Student: The target is a DUF3806 domain-containing protein from Corynebacterium: MENSDAPRILALADDEREWLAARLTAAAKAGLLADQEALIDSFDGSRDDWHARPLGERGSAAMLVNIYGAAFGQLLSEEFDLEWCVVEREGTDQIGLYGAAGRLVFFPLQTVAQRWEDPAQRSLADLLAQARESLRAVQGEG

The starting binder is a nanobody: QVQLVETGGGLVQPGGSLRLSCTASGFKVSHHSMTWYRQAPGKQRELVAVIDSLGVDINYTDSVRGRFTISRDNTKNMVYLQMNSLKPEDTAVYYCNVGRGDSWGQGTQVTVSS

Predicted starting complex, target first:
């Protein structure tokens, strides 16, 4: 328990790197990496549109949500000097962001996916503000 | 104010092609999923095609898959429906819509008849 409380940080394998790169490429082509307001407005509009359609008229949102999650993560990674990695914890591996010498681990894909399904339909802007507040608090403990 | 204007319908023979256009104003098509619907006389309006905000996830109703192609031009704020290999059962008024509104244009009539 003592030495296993901290997650293991691993490099992305080749297939994980390619998967992430494809999502980031799509985000860049859509202008989501250079324009925070475009990222927010595109996410909010797309999420609201998708949920407004009747269930029988919805397609899968999985790839779209992952592109937004990758863009969200990339924006924060550049702002807070975090690195993309695989976080291994209790037999599960997840793509995430790592910084502050292991004191900071963040999962942008899961975080954005949860916001996509938020019944209160809160804006991505609020999620970004919350994430920034949390990240600043951890880095300031230094 | 959201406005949607459909154009490009007409009378064609079976096997023919048409390209429908949807001009949007009052919102940016790049921030939304855009849809084409159609309504034949005496029937409920049905979904034809959906394109997401990023152009990554595109879906079609089964009866048009492989024959119709939805696309968008964000610079012109327009959405298109290319219809190939048209059949008499494609005869309908075609409408575009943004996924949240009840704002409908006049639609554009497509008639496929020999």
């Amino acid at each position: 328990m003592e030495n296993s409380d901290a997650p293991r940080i691993l490099a992305l394998a080749d297939d994980e790197r390619e998967w992430l790169a494809a999502r980031l490429t799509a985000a860049a082509k859509a202008g989501l990496l250079a324009d925070q307001e475009a990222l927010i407005d595109s996410f909010d509009g797309s999420r609201d549109d998708w949920h407004a359609r009747p269930l029988g008229e919805r397609g899968s949102a999985a790839m779209l949500v992952n592109i937004y999650g990758a863009a969200f993560g990339q924006l924060l990674s550049e702002e807070f000097d975090l690195e993309w990695c695989v976080v291994e914890r209790e037999g599960t591996d997840q793509i995430g962001l790592y910084g502050a010498a292991g004191r900071l681990v963040f999962f942008p894909l899961q975080t954005v996916a949860q916001r996509w399904e938020d019944p209160a339909q809160r804006s991505l802007a609020d999620l970004l503000a919350q994430a920034r507040e949390s990240l600043r608090a951890v880095q300031g403990e230094g | 104010q959201v406005q949607l204007v459909e154009t490009g319908g007409g009378l064609v023979q079976p096997g023919g092609s048409l390209r429908l256009s949807c001009t949007a104003s009052g919102f940016k098509v790049s921030h939304h999923s855009m849809t084409w619907y159609r309504q034949a006389p005496g029937k409920q309006r049905e979904l034809v095609a959906v394109i997401d905000s990023l152009g990554v996830d595109i879906n079609y109703t089964d009866s048009v898959r492989g024959r119709f192609t939805i696309s968008r031009d964000n610079t012109k704020n327009m959405v298109y429906l290319q219809m190939n290999s048209l059949k008499p059962e494609d005869t309908a008024v075609y409408y575009c819509n943004v996924g949240r509104g009840d704002s409908w244009g006049q639609g554009t009539q497509v008639t496929v008849s020999s």

Where do they meet?

Tutor: On a mostly helical surface of the target. Numbering is sequential along each chain, with no antibody scheme. In the binder's CDR1 loop, His31 rests against target Asp41 and Ser42, while His32 and the Ser33 backbone hydrogen-bond to target Asp49. In CDR2, Leu54 and Val56 cover a hydrophobic patch of target Leu32, Met63, Leu64, Ile67 and Tyr68. Framework Tyr37 and Leu47 meet target Glu57. None of these binders has been made or assayed; all structures and binding effects are predictions.

Student: What happens with p.Val50Ile, p.Leu54Thr and p.Gly99Ala in the binder?

Tutor: The modelled interface deteriorates sharply, so the starting design remains our baseline, the best so far. Leu54 lies against target Leu32, Leu64, Ile67 and Tyr68, whereas Val50 in CDR2 and Gly99 in CDR3 only graze the target. The candidate has no reliable placement. Smaller, polar threonine may suit that patch poorly, but the three changes cannot be separated.

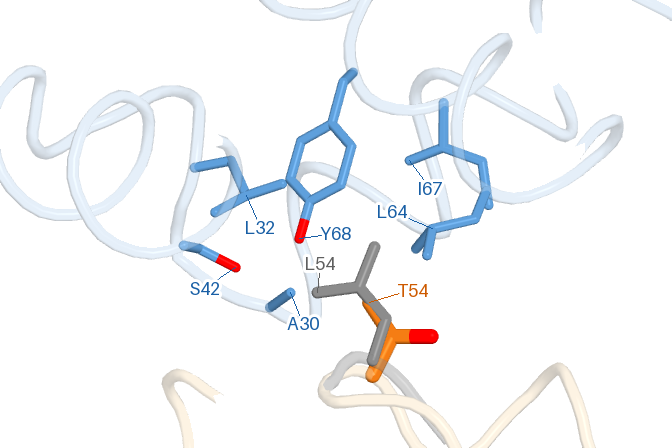
Binder p.Leu54Thr overlaid on the baseline pose, with the old side chain gray, the new one orange, and target residues including Leu32, Leu64 and Ile67 blue. These views use one predicted model apiece and draw its polar contacts as dashes; some don't hold up in repeat predictions, and the text doesn't count them.

Student: And p.Asp57Leu, in CDR2?

Tutor: It is computed to be unfavorable and is dropped. Asp57 only brushes target Ser60 and Ala61, yet with leucine the binder's position becomes uncertain. Such faint contacts do not explain the loss.

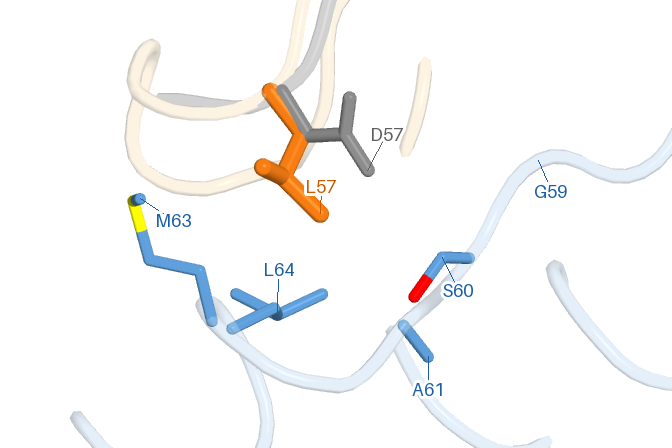
Binder p.Asp57Leu near target Ser60, Ala61 and Met63.

Student: How about p.Ser53Pro, p.Arg100Lys and p.Asp102Asn?

Tutor: The modelled interface improves, and all three enter the baseline. In CDR2, Ser53's hydrogen bonds to target Ser46 and Tyr68 give way to proline packing against Ser46. In CDR3, Arg100's salt bridge to target Asp48 is replaced by Lys100 touching target Ala52; position 102 has no lasting contact either way. Binder Val56 gains packing with target Leu64, and binder Asp57 with target Ser60 and Ala61. Proline restricts the backbone and may settle CDR2, though this candidate cannot assign credit.

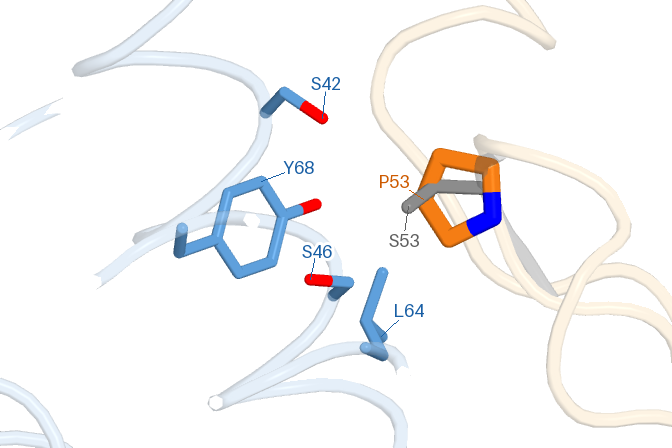
Binder p.Ser53Pro with target Ser42, Ser46, Leu64 and Tyr68.

Student: What does p.Asn59Tyr do in CDR2?

Tutor: It is computed to be unfavorable, so Asn59 stays. Asparagine sits against target Gly59, while tyrosine meets target Glu57 instead. Binder His31 also loses its packing with target Ser42 and its backbone hydrogen bond to target Ser46, and binder His32 loses its bond to target Asp49. The larger ring may shift the binder enough to disturb CDR1.

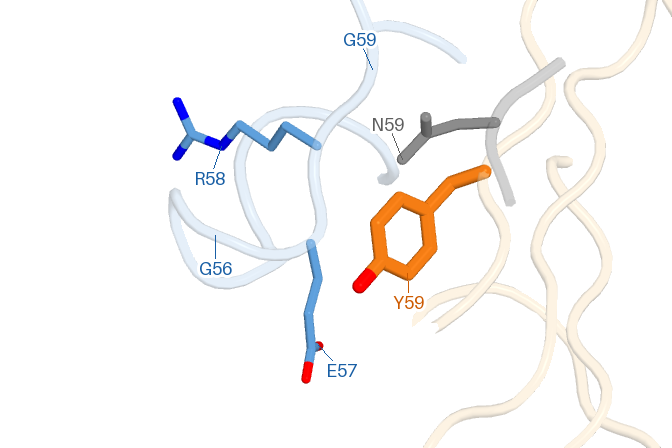
Binder p.Asn59Tyr beside target Glu57 and Gly59.

Student: What about p.Asn59Ile with p.Gly99Asp?

Tutor: The modelled interface deteriorates greatly, and the baseline stands. No dependable arrangement emerges to show what replaces Asn59's contact. Binder Gly99 lies near target Asp49 and Ala52, so an added carboxylate could repel Asp49, but the isoleucine may also contribute.

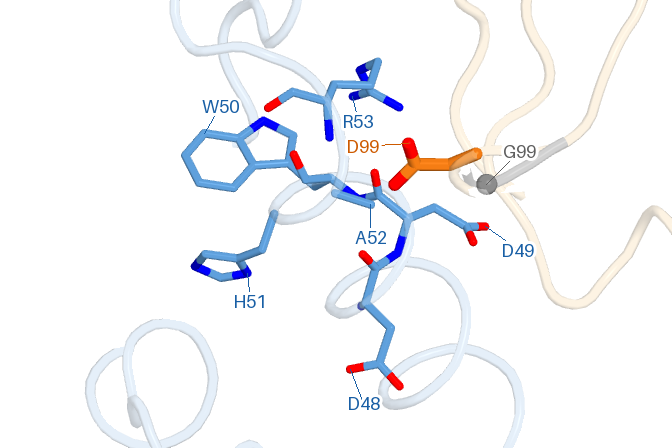
Binder p.Gly99Asp overlaid on the baseline pose, near target Asp48, Asp49 and Ala52.

Student: And p.Asp57Arg with p.Gly99Phe?

Tutor: The pair is computed to be unfavorable and is discarded. In this baseline, Asp57 packs against target Ser60, Ala61 and Met63 and hydrogen-bonds to the backbone of target Ala62, Met63 and Leu64. A carboxylate suits the exposed amide groups at the start of a helix, and arginine's side chain cannot accept those bonds. That is a plausible cause, but the candidate cannot be placed with confidence, and Phe99 adds bulk too.

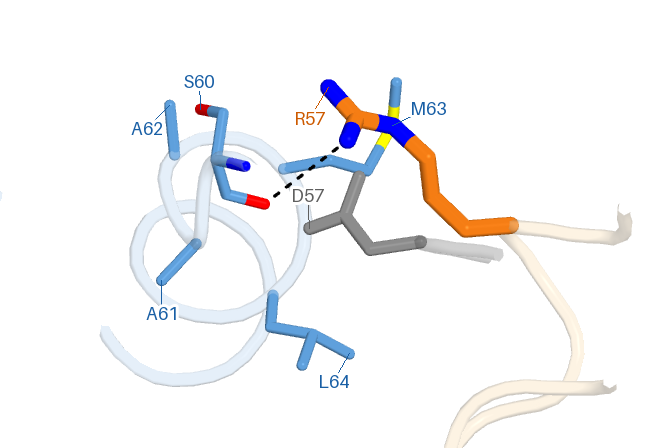
Binder p.Asp57Arg with target Ala62, Met63 and Leu64.

Student: How does p.Val29Phe fare in CDR1?

Tutor: It is computed to be favorable and joins the baseline. Neither side chain consistently touches the target, so contacts do not explain the gain. An effect on loop shape is possible.

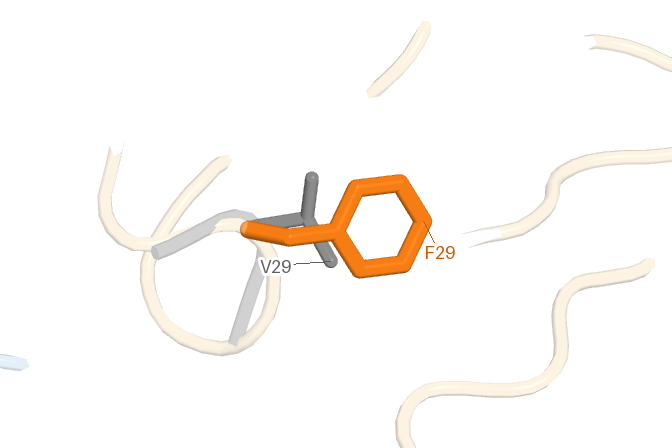
Binder p.Val29Phe, with no target residue close enough to draw.

Student: What comes of p.Ser33Val and p.Gly99Val?

Tutor: The modelled interface deteriorates severely, and neither is kept. In the baseline, Ser33's backbone bonds to target Asp49, which binder Gly99 also skims. Two branched side chains might crowd that spot, though there is no trustworthy complex to confirm it.

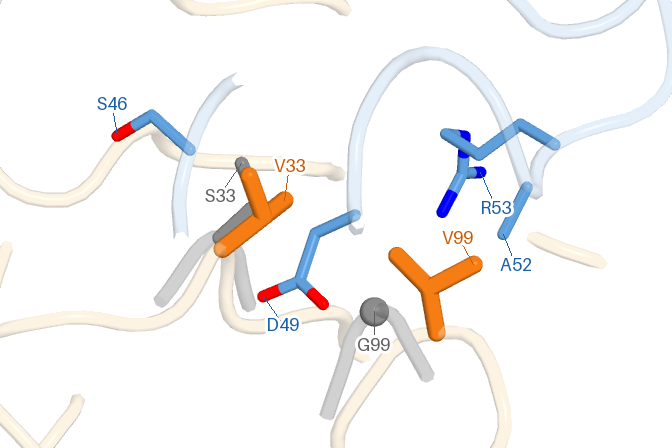
Binder p.Ser33Val and p.Gly99Val near target Asp49, Ala52 and Arg53.

Student: And p.Asp52Phe, in CDR2?

Tutor: It is computed to be strongly unfavorable, so Asp52 remains. Aspartate lies against target Leu64, while phenylalanine leaves the binding arrangement unresolved. Although that neighbor is hydrophobic, there may be no room for a ring.

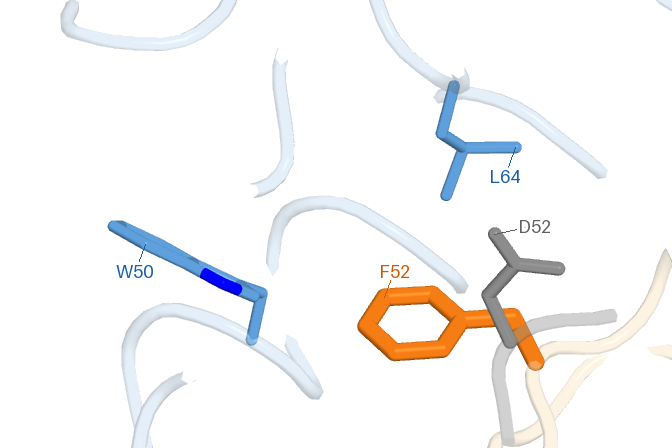
Binder p.Asp52Phe with target Trp50 and Leu64.

Student: What about p.His32Asn, p.Leu54Ala and p.Gly99Tyr together?

Tutor: The modelled interface deteriorates markedly, leaving the baseline unchanged. His32 normally touches target Gly45 and bonds to target Asp49, and Leu54 covers target Ala30, Leu64 and Ile67. Shortening both could sacrifice those contacts, while Tyr99 could crowd target Asp49. With three changes and no convincing placement, the cause stays open.

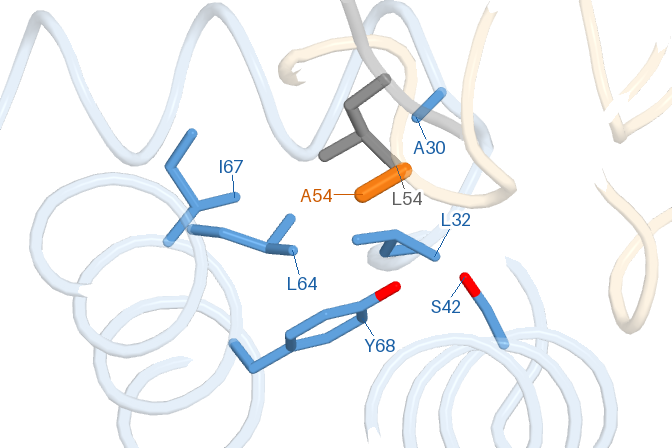
Binder p.Leu54Ala facing target Ala30, Leu64 and Ile67.

Student: What does p.Ser33Ala do alone?

Tutor: It is computed to be highly unfavorable, and serine stays. The backbone bond to target Asp49 survives, but binder Leu54 loses contact with target Ile67. That hardly explains so large an effect. The serine hydroxyl may support the local structure, which would also fit the candidate containing Val33.

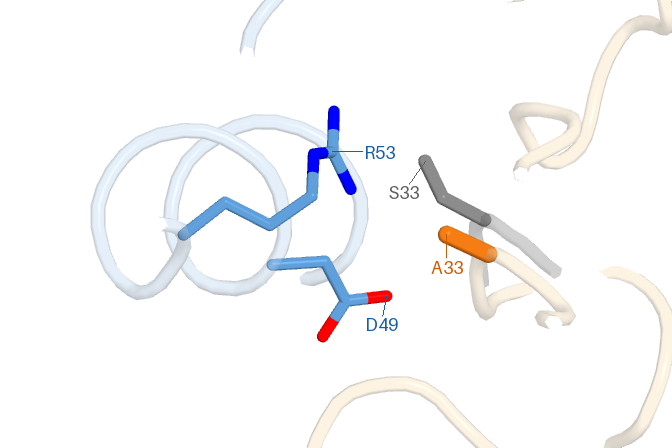
Binder p.Ser33Ala near target Asp49 and Arg53.

Student: And p.Gly55Ser?

Tutor: The modelled interface improves, so Ser55 is carried forward. This CDR2 position makes no persistent target contact before or after. Serine might steady the turn between binder Leu54 and Val56, but the contacts offer no explanation.

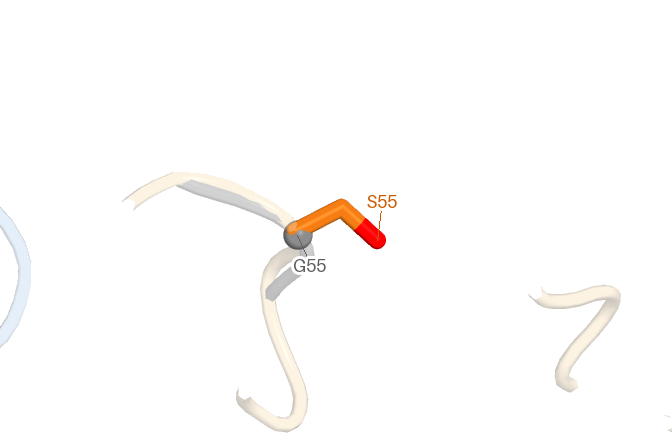
Binder p.Gly55Ser, with no target residue within drawing range.

Student: How do p.Ser30Lys and p.His31Tyr fare in CDR1?

Tutor: They are computed to be favorable, and both join the baseline. Tyr31 keeps histidine's packing with target Asp41 and Ser42 and its backbone bond to target Ser46, and also reaches target Ala38. Position 30 has no stable contact as either residue. The longer aromatic side chain is a reasonable explanation, but neither change is isolated.

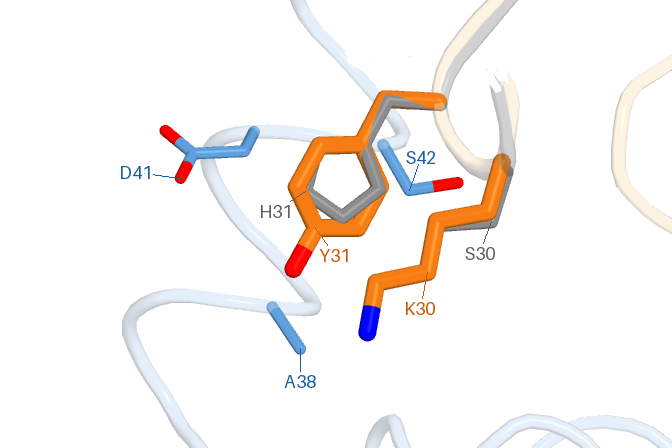
Binder p.His31Tyr and p.Ser30Lys with target Ala38, Asp41 and Ser42.

Student: What about p.Leu54Trp with p.Gly99Lys?

Tutor: The modelled interface deteriorates steeply, and both are dropped. Leu54 fits against target Ala30, Leu64 and Ile67, whereas the candidate finds no well-defined position. Tryptophan may overfill the patch, or lysine may not fit where glycine grazes target Asp49 and Ala52.

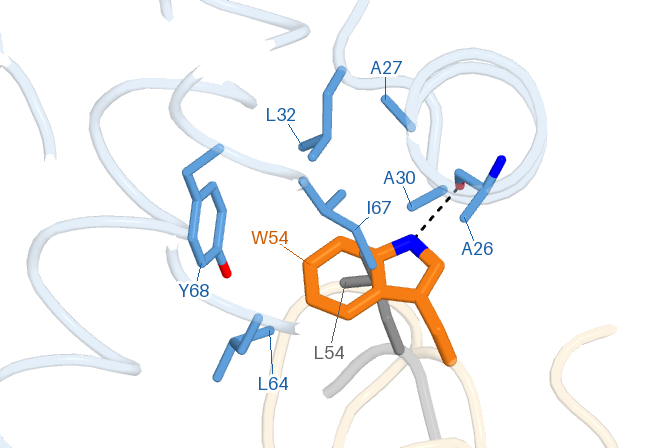
Binder p.Leu54Trp among target Ala30, Leu32, Leu64 and Ile67.

Student: What happens with the reversion p.Pro53Ser?

Tutor: It is computed to be very unfavorable, so proline stays. Serine hydrogen-bonds to target Ser46, where proline packs, and binder Ser33 and Leu54 gain packing with target Asp49 and Tyr68, respectively. However, binder Tyr31 loses its backbone bond to target Ser46, His32 its contact with target Gly45, and Tyr37 its bond to target Glu57. This single change shows that proline matters in this baseline, perhaps by holding a shape that satisfies several regions at once.

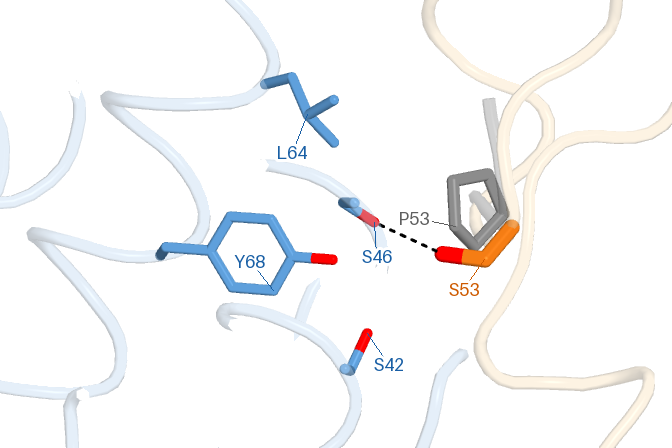
Binder p.Pro53Ser with target Ser42, Ser46 and Tyr68.

Student: And p.Asp52Asn?

Tutor: It is computed to be about neutral, and the baseline keeps Asp52. Both residues touch target Leu64. Binder Ser33 gains packing with target Asp49, and binder Leu54 with target Leu32 and Tyr68, without net benefit. Alongside the phenylalanine result, this suggests that size matters more than charge here.

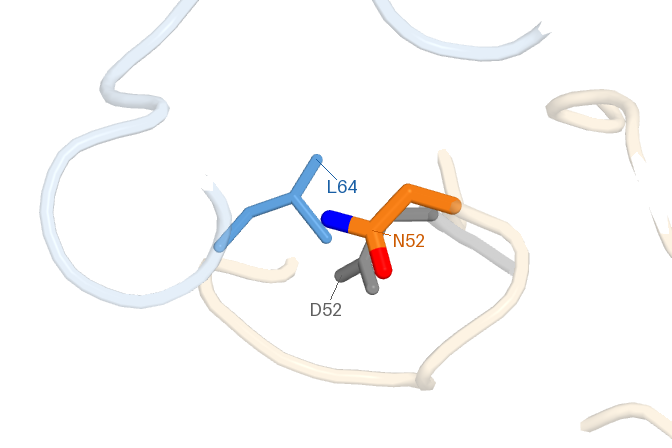
Binder p.Asp52Asn beside target Leu64.

Student: Which design is best overall?

Tutor: The one carrying p.Val29Phe, p.Ser30Lys, p.His31Tyr, p.Ser53Pro, p.Gly55Ser, p.Arg100Lys and p.Asp102Asn. Its modelled interface is confident and greatly improved over the start. Its sequence is: QVQLVETGGGLVQPGGSLRLSCTASGFKFKYHSMTWYRQAPGKQRELVAVIDPLSVDINYTDSVRGRFTISRDNTKNMVYLQMNSLKPEDTAVYYCNVGKGNSWGQGTQVTVSS

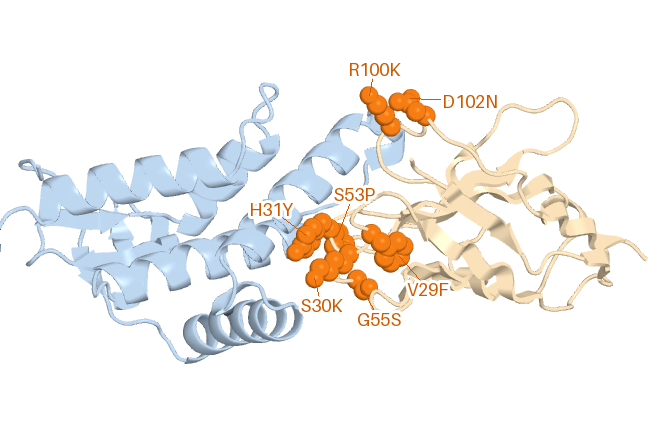
The whole final complex, with the target pale blue, the binder pale orange and side chains that differ from the start as orange spheres.

Student: So what does this target want from a binder?

Tutor: The predictions favor an interface carried by CDR1 and CDR2, with framework Tyr37 and Leu47 holding target Glu57. In CDR1, that means aromatic Tyr31 along target Ala38, Asp41 and Ser42, with hydrogen-bonding His32 and small, polar Ser33 at target Asp49. In CDR2, it means compact aspartate or asparagine at 52, rigid Pro53, and medium-sized hydrophobic Leu54 and Val56 over target Leu64 and Ile67. Binder Asp57 accepts hydrogen bonds at the start of that helix, and modestly sized Asn59 sits against the preceding target loop. Binder Phe29 and Ser55 are favored without steady contact.

The predictions argue against aromatic rings at binder positions 52 and 59, alanine at 33, serine at 53 and leucine at 57. They also favor leaving Leu54 and Gly99 alone, with less certainty: every candidate altering either fares worse, but neither is ever changed by itself.